# Side-chain choices in a minibinder for primosomal replication protein N

The target is primosomal replication protein N from Betaproteobacteria: MNKLVLQAEVVQIEPLRYTPAGIPLLSVVLRHVSEQVEAGMKRKVECEVNAVILGDLAKKNIPQGLEIGSHIQASGFLAKRSLKSTQLVMHINNIDHISD

The starting design is a helical minibinder of 92 residues: GLRRLLRTFERMQGFAEQVDDETRQGFEEAFRELREAYAGEVTPESIERLRRYVRNLRRFFEQVADAYGLDRELAEELLQELEELVEERKAQ

Folding the sequences together gives this model.
Amino acid sequence: MNKLVLQAEVVQIEPLRYTPAGIPLLSVVLRHVSEQVEAGMKRKVECEVNAVILGDLAKKNIPQGLEIGSHIQASGFLAKRSLKSTQLVMHINNIDHISD
Amino acid sequence: GLRRLLRTFERMQGFAEQVDDETRQGFEEAFRELREAYAGEVTPESIERLRRYVRNLRRFFEQVADAYGLDRELAEELLQELEELVEERKAQ
Repeated sequence: MNKLVLQAEVVQIEPLRYTPAGIPLLSVVLRHVSEQVEAGMKRKVECEVNAVILGDLAKKNIPQGLEIGSHIQASGFLAKRSLKSTQLVMHINNIDHISD
Repeated sequence: GLRRLLRTFERMQGFAEQVDDETRQGFEEAFRELREAYAGEVTPESIERLRRYVRNLRRFFEQVADAYGLDRELAEELLQELEELVEERKAQ
């Protein structure tokens, strides 16, 4: 099982591009801020997550208002940025916009 | 023929190693689709499939080669080689 659900603000969006196989690809950066309880103690959590959106979802979200400042709940999975990297990228397969 | 196609992929493999995993997998898919269409029976459909994937590769290099720091001159040479191979296959 490799599933991630994250509520975040979109802080960066790259222009829509296409893979060598012709698949639409949108790269974004998500900023997450929350307060978590861990070992009985409150902890402020902040992180920025590199994410990609592929296929029809990538094309759909550009015209439907995904922009810098959007608050979303993203669902997907984690993978390496590249074969030689220790960095992770979230692969988003579902987006819900969050009001307020 | 097929030998030239595979040699062209080997030369393009260097690009696939310089990019993110999604883009690398896109190269691998494009190479697989081109190999399958090239090795099979020549039909209007297989020729259009060859042309489509070469066009996808060309669009990729035009759109993002600078962002990845890819050698544009080498890419153009290899794309022209692929285009020649498709036309040679059609003539068979």

The site centres on target residues R17 to G22, where a loop carrying P20 and A21 joins two strands. Binder helices 2 and 3 meet this stretch, with T23, F27, L57 and F60 gathered around target P20. Binder N56 and Q63 hydrogen-bond to the target backbone at A21 and Y18, respectively. The beginning of helix 2 also reaches a patch of target L25, V52, L54 and H91, and a second loop containing R81, S82 and L83.

All structures and binding outcomes here are computed predictions, not measurements. Each candidate is made from the parent, the best design up to that point, and is compared with it.

1. Binding after D21P is predicted to be weaker. Binder D21, at the start of helix 2, shares a backbone hydrogen bond with target R81, and with proline there the binder has no reliable placement. Proline removes both a negative charge and a backbone NH, either of which could matter. The parent keeps D21.

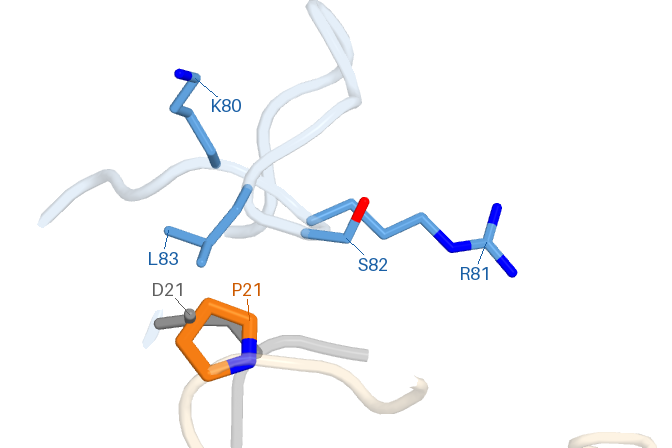
D21P beside target K80, R81, S82 and L83, with the old side chain gray, the new one orange and target residues blue. These views use one predicted model apiece and draw its polar contacts as dashes; the text follows the consensus of the predictions, so the two can differ.

2. For mutation G26M, the computed call is weakened binding relative to the parent. G26 in helix 2 just grazes target T19, P20 and A21, while the methionine variant cannot be positioned with confidence. Glycine probably leaves room for the target loop to approach the helix, and it stays.

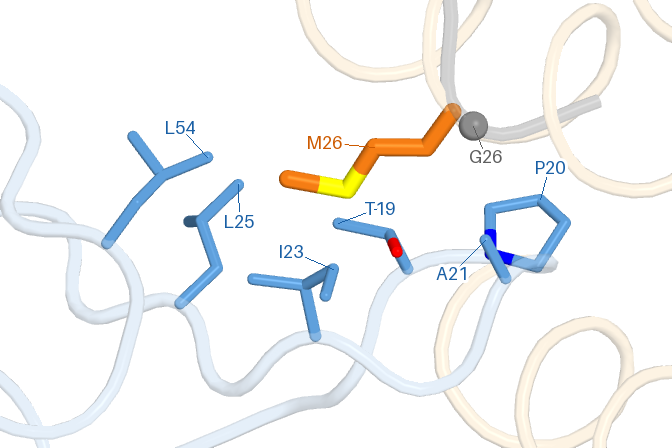
G26M laid onto the parent's pose, near target T19, P20 and A21.

3. In silico, E22P should raise affinity for the target. E22 in helix 2 lies against target L25, V52, L54 and H91 and hydrogen-bonds to H91, whereas proline rests on V52. The contacts alone do not explain the gain. Proline often suits the first turn of a helix, and it may also spare a largely nonpolar patch an unwelcome charge. This candidate becomes the parent.

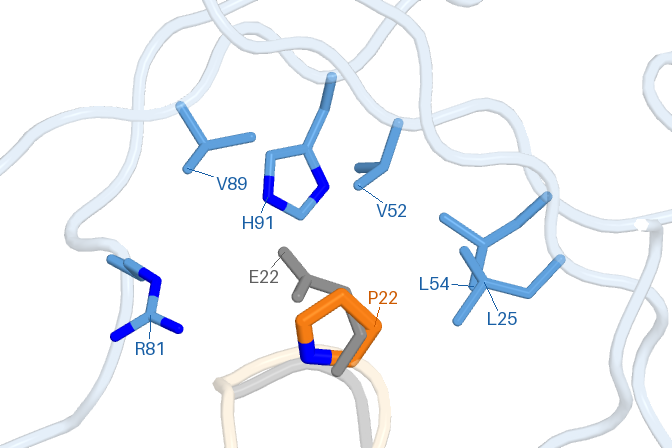
E22P with target L25, V52, L54 and H91.

4. Binding after D20N, D21G, P22A and R24E is predicted to be much weaker. In the parent, loop residue D20 leans on target R81 and P22 on target V52, while D21 and R24 skim the target's R81–L83 loop. The candidate has no dependable pose. Losing two carboxylates near an arginine could contribute, but the four effects cannot be separated, and none of the mutations is kept.

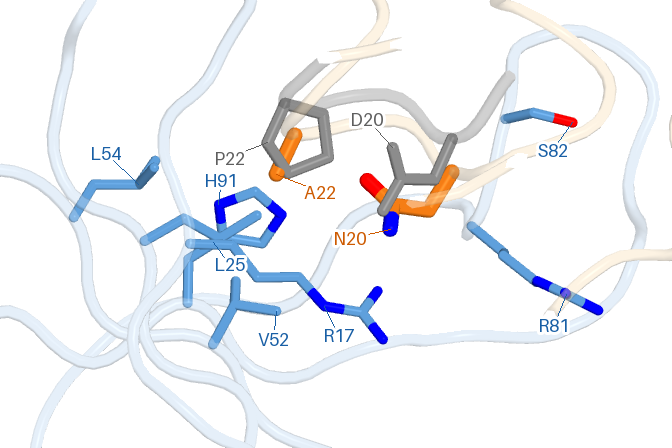
P22A and D20N with target L25, V52 and R81.

5. For D20W, T23I, G26I and Y53D together, the computed call is greatly weakened binding. Binder D20 contacts target R81 and T23 brushes target P20, while G26 and helix 3 residue Y53 have no consistent partner in this parent. Added bulk in and just before helix 2 may explain why no convincing complex forms, though no single mutation can be blamed. The parent stands.

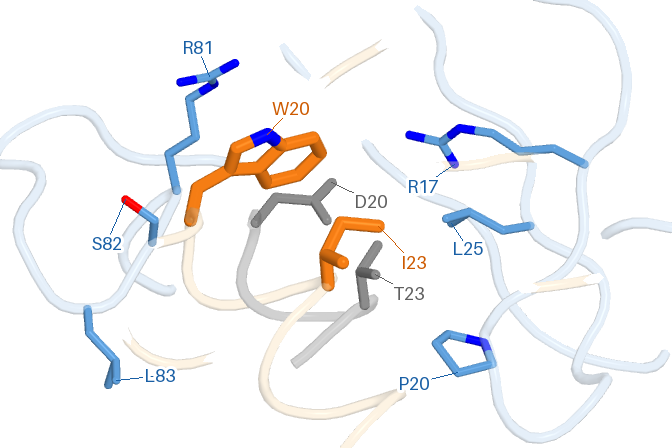
D20W and T23I superimposed on the parent's pose, with target R17, P20 and R81.

6. In silico, F27Y should sharply lower affinity. F27 in helix 2 sits against target P20, a typical pairing of an aromatic ring with proline. Tyrosine adds only a hydroxyl, yet the binder's placement becomes uncertain, suggesting a snug, nonpolar space fitted to phenylalanine. F27 is retained.

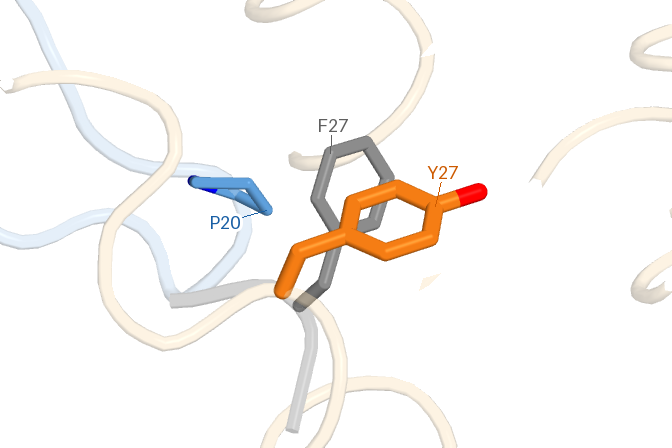
F27Y next to target P20.

7. Binding after R24W is expected to be weaker. R24 in helix 2 hardly reaches target L83, whereas tryptophan settles against it. That hydrophobic pairing looks reasonable and does not explain the decline, so an added contact is no guarantee of a better design. The parent keeps R24.

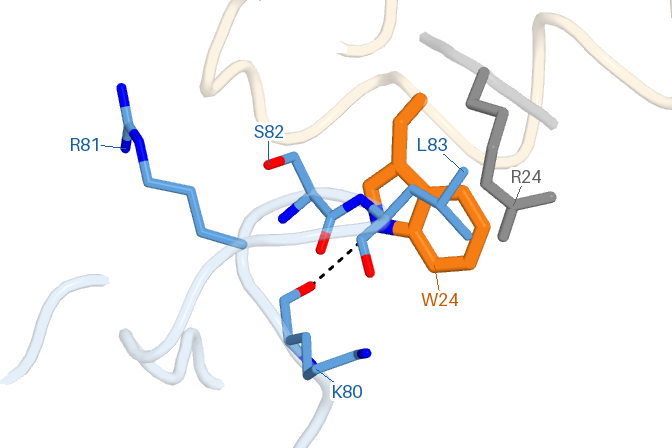
R24W beside target K80 through L83.

8. For mutation E29F, the computed call is essentially unchanged binding. E29 in helix 2 has no persistent contact in the parent, and phenylalanine reaches target A21. Elsewhere, binder V64 gains packing against target R17, while binder A30 and Q63 lose theirs against target A21 and R17, respectively. These shifts may cancel out, and the mutation is not carried forward.

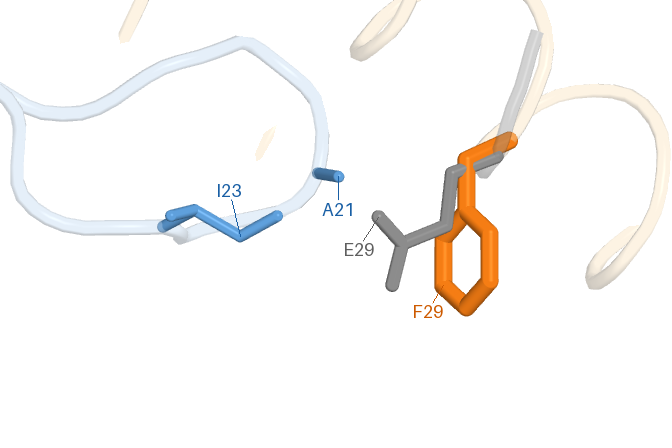
E29F with target A21 and I23.

9. In silico, D20Q, R24F, G26F and V64Y together should greatly lower affinity. Binder D20 rests on target R81 and R24 grazes target L83, while G26 and helix 3 residue V64 make no regular contact. With three new aromatic rings, the candidate finds no reliable pose. Crowding at position 26 would agree with G26M, but is not isolated here. The parent is unchanged.

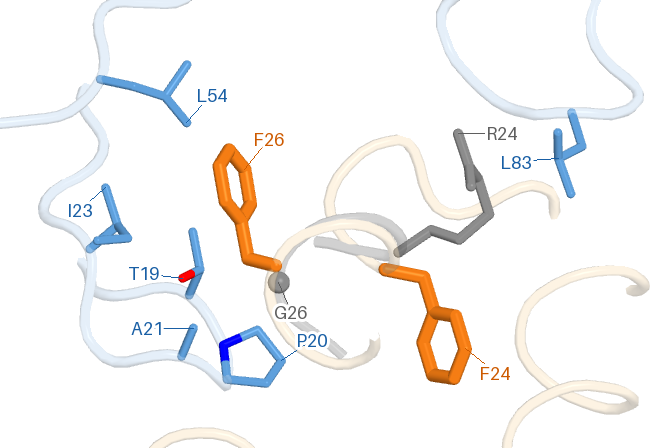
G26F and R24F laid onto the parent's pose, with target T19, P20, A21 and L83.

10. Binding after F60V is predicted to be far weaker. F60 meets target P20 from helix 3, and the valine variant has no well-defined placement. Valine is still hydrophobic, but it is probably too short to cover the proline, and it is less suited to a helix. F60 stays.

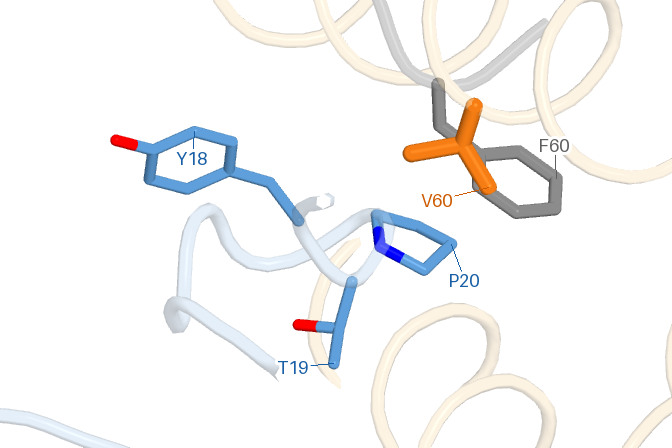
F60V with target Y18, T19 and P20.

11. For mutation D21N, the computed call is weakened binding. Binder D21 touches target R81 and S82 only lightly in this parent, yet its neutral counterpart leaves the pose in doubt. Since the two side chains are similar in shape, the charge may be what counts, near target R81 or at the helix's amino end. Aspartate remains.

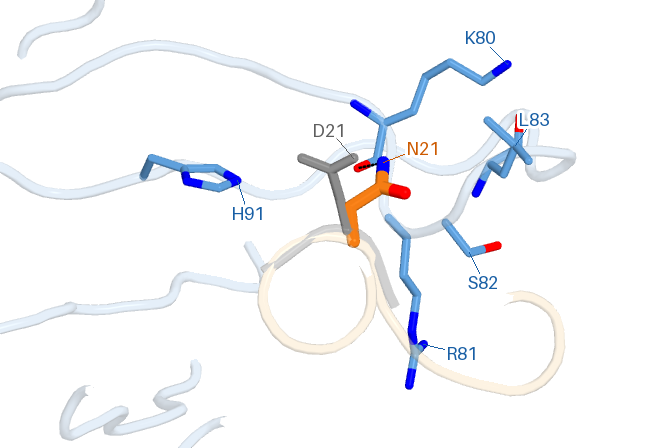
D21N near target K80, R81 and S82.

12. In silico, D21M, P22S, F27Y and A30V should together reduce affinity steeply. In the parent's helix 2, D21 skims target R81 and S82, P22 meets target V52, F27 meets target P20, and A30 lies against target P20 and A21. No trustworthy complex emerges. F27Y is very damaging alone and could suffice, which leaves the roles of the others unclear. All four are dropped.

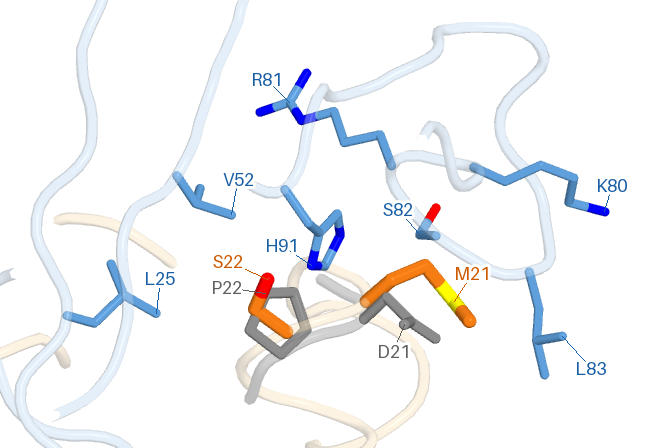
P22S and D21M with target V52, R81 and S82.

13. Binding after Y53E, L57F, R59A and Q63V is expected to be much weaker. All four lie in helix 3. R59 rests on target Y18, and Q63 both contacts target R17 and hydrogen-bonds to the Y18 backbone. L57 grazes target P20, and Y53 lacks a consistent partner. Alanine has little reach and valine's side chain cannot hydrogen-bond, so either could contribute to the unresolved pose. The parent stands.

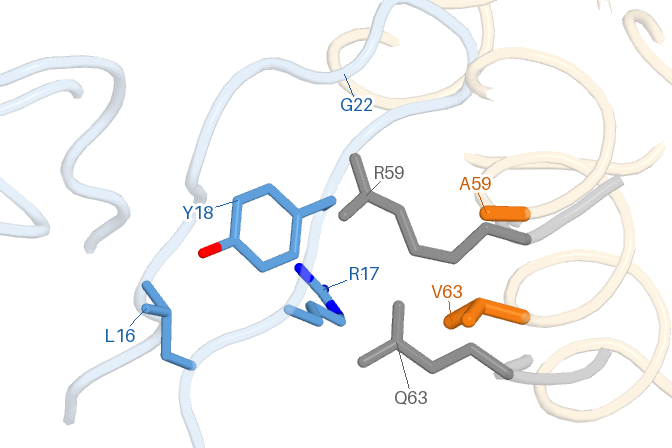
Q63V and R59A placed on the parent's pose, with target L16, R17 and Y18.

14. For D20Q, P22T, G26V and F27Y, the computed call is severely weakened binding. Binder D20, P22 and F27 contact target R81, V52 and P20, respectively, and the candidate cannot be reliably placed. It combines two likely liabilities, tyrosine at 27 and added bulk at 26, so it says little about positions 20 and 22. Nothing is carried forward.

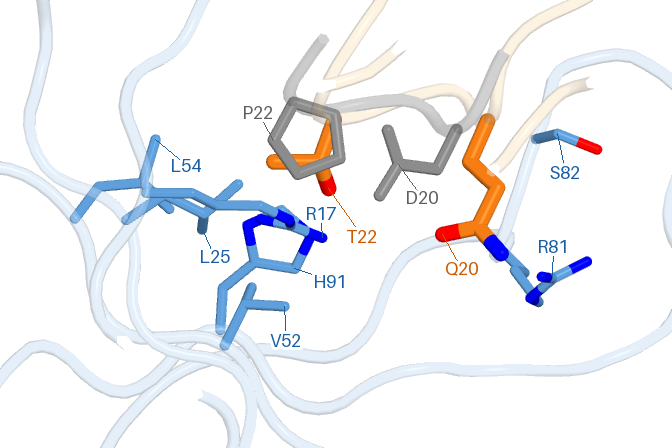
D20Q and P22T overlaid on the parent's pose, with target L25, V52 and R81.

15. In silico, G26I should lower affinity substantially. Although binder G26 has no lasting contact in the parent, isoleucine alone is enough to unsettle the pose. Together with G26M, this suggests that glycine is valuable for the space it leaves. It is kept.

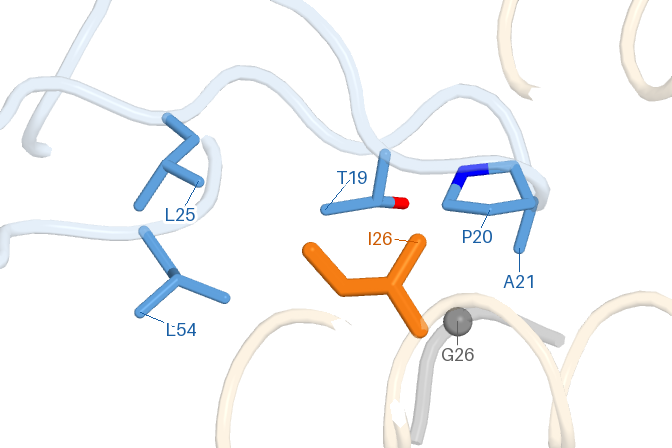
G26I laid onto the parent's pose, near target T19, P20, A21 and L25.

16. Binding after D21R is predicted to be far weaker. Binder D21 lies at the edge of target R81 and S82, and the arginine variant yields no credible placement. Reversing the charge costs more than neutralizing it with asparagine, which fits repulsion from target R81, although size may also contribute. The parent keeps D21.

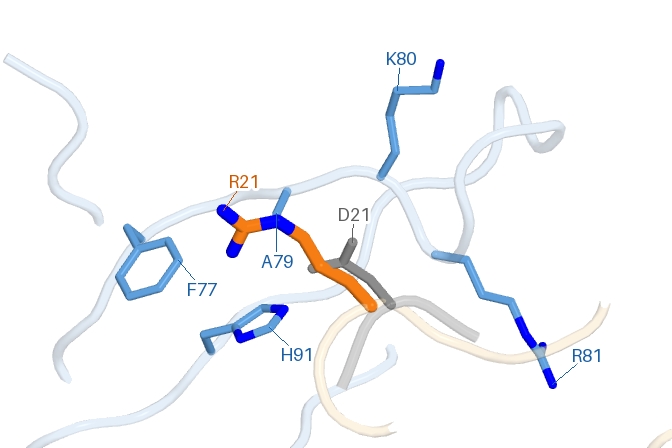
D21R with target K80, R81 and H91.

17. For mutation F27M, the computed call is greatly weakened binding. The binder ring that lies on target P20 gives way to a flexible chain, and the pose becomes uncertain. With both methionine and tyrosine faring poorly, this position appears to need the shape of a ring without a polar tip. F27 stays.

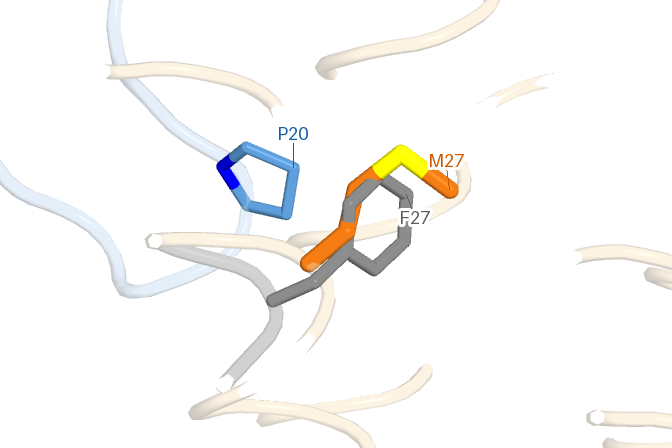
F27M beside target P20.

18. In silico, T23D should raise affinity considerably. T23 in helix 2 only brushes target P20, whereas aspartate packs against it and forms a salt bridge with target R17. Binder D21 also gains packing against target R81 and S82 and a hydrogen bond to the L83 backbone, while binder A30 loses its packing on target A21. The new charge pair plausibly anchors the start of the helix. This candidate becomes the parent.

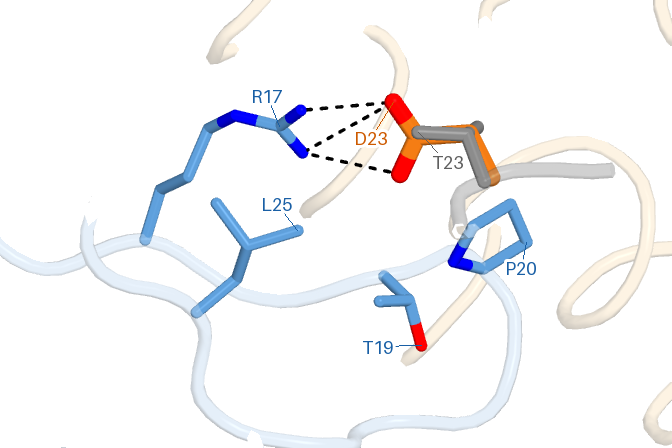
T23D with target R17, T19, P20 and L25.

19. Binding after Q18R, A30S, V64S and K90A is predicted to be stronger. A30 in helix 2 only skims target P20 and A21, but serine hydrogen-bonds to the P20 backbone. V64 rests on target R17, which S64 scarcely reaches. Binder positions 18 in helix 1 and 90 in helix 4 have no regular target contact before or after, and D21 loses the contacts it just gained. The S30 hydrogen bond is a plausible contributor, but no candidate tests it alone. All four mutations are kept.

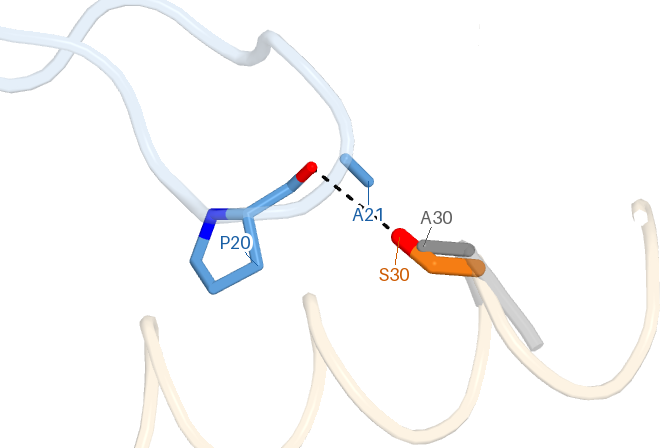
A30S beside target P20 and A21.

The best design overall is candidate 19: GLRRLLRTFERMQGFAERVDDPDRQGFEESFRELREAYAGEVTPESIERLRRYVRNLRRFFEQSADAYGLDRELAEELLQELEELVEERAAQ

It carries Q18R, E22P, T23D, A30S, V64S and K90A, and is predicted to bind far more strongly than the starting design, with a confidently modelled interface.

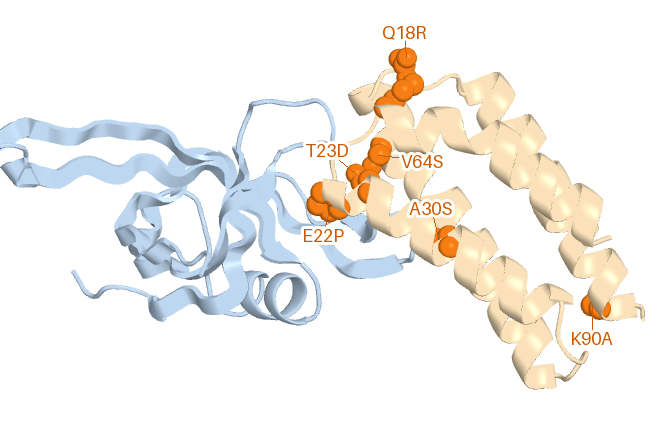
The whole final complex, with the target pale blue, the binder pale orange and side chains that differ from the start as orange spheres.

The predictions favor a binder that surrounds target P20 with nonpolar side chains, notably phenylalanines at 27 and 60 alongside L57, while keeping glycine at 26. Around this centre, the final model has binder S30, N56 and Q63 hydrogen-bonding to the target backbone at P20, A21 and Y18, respectively, and binder R59 resting on target Y18. None of those four positions is tested alone.

At the start of helix 2, the predictions favor proline at 22, facing the target's L25 and V52 patch, with aspartates around it. In the final model, binder D23 forms a salt bridge with target R17, binder D20 forms one with target R81, and binder D21 shares a backbone hydrogen bond with R81. Single mutations support the aspartates at 21 and 23, while D20 is changed only in combination.

The predictions argue against bulk at 26, tyrosine or methionine at 27, valine at 60, and loss of the negative charge at 21, above all its reversal. Extra aromatic contacts at 24 or 29 bring no predicted gain.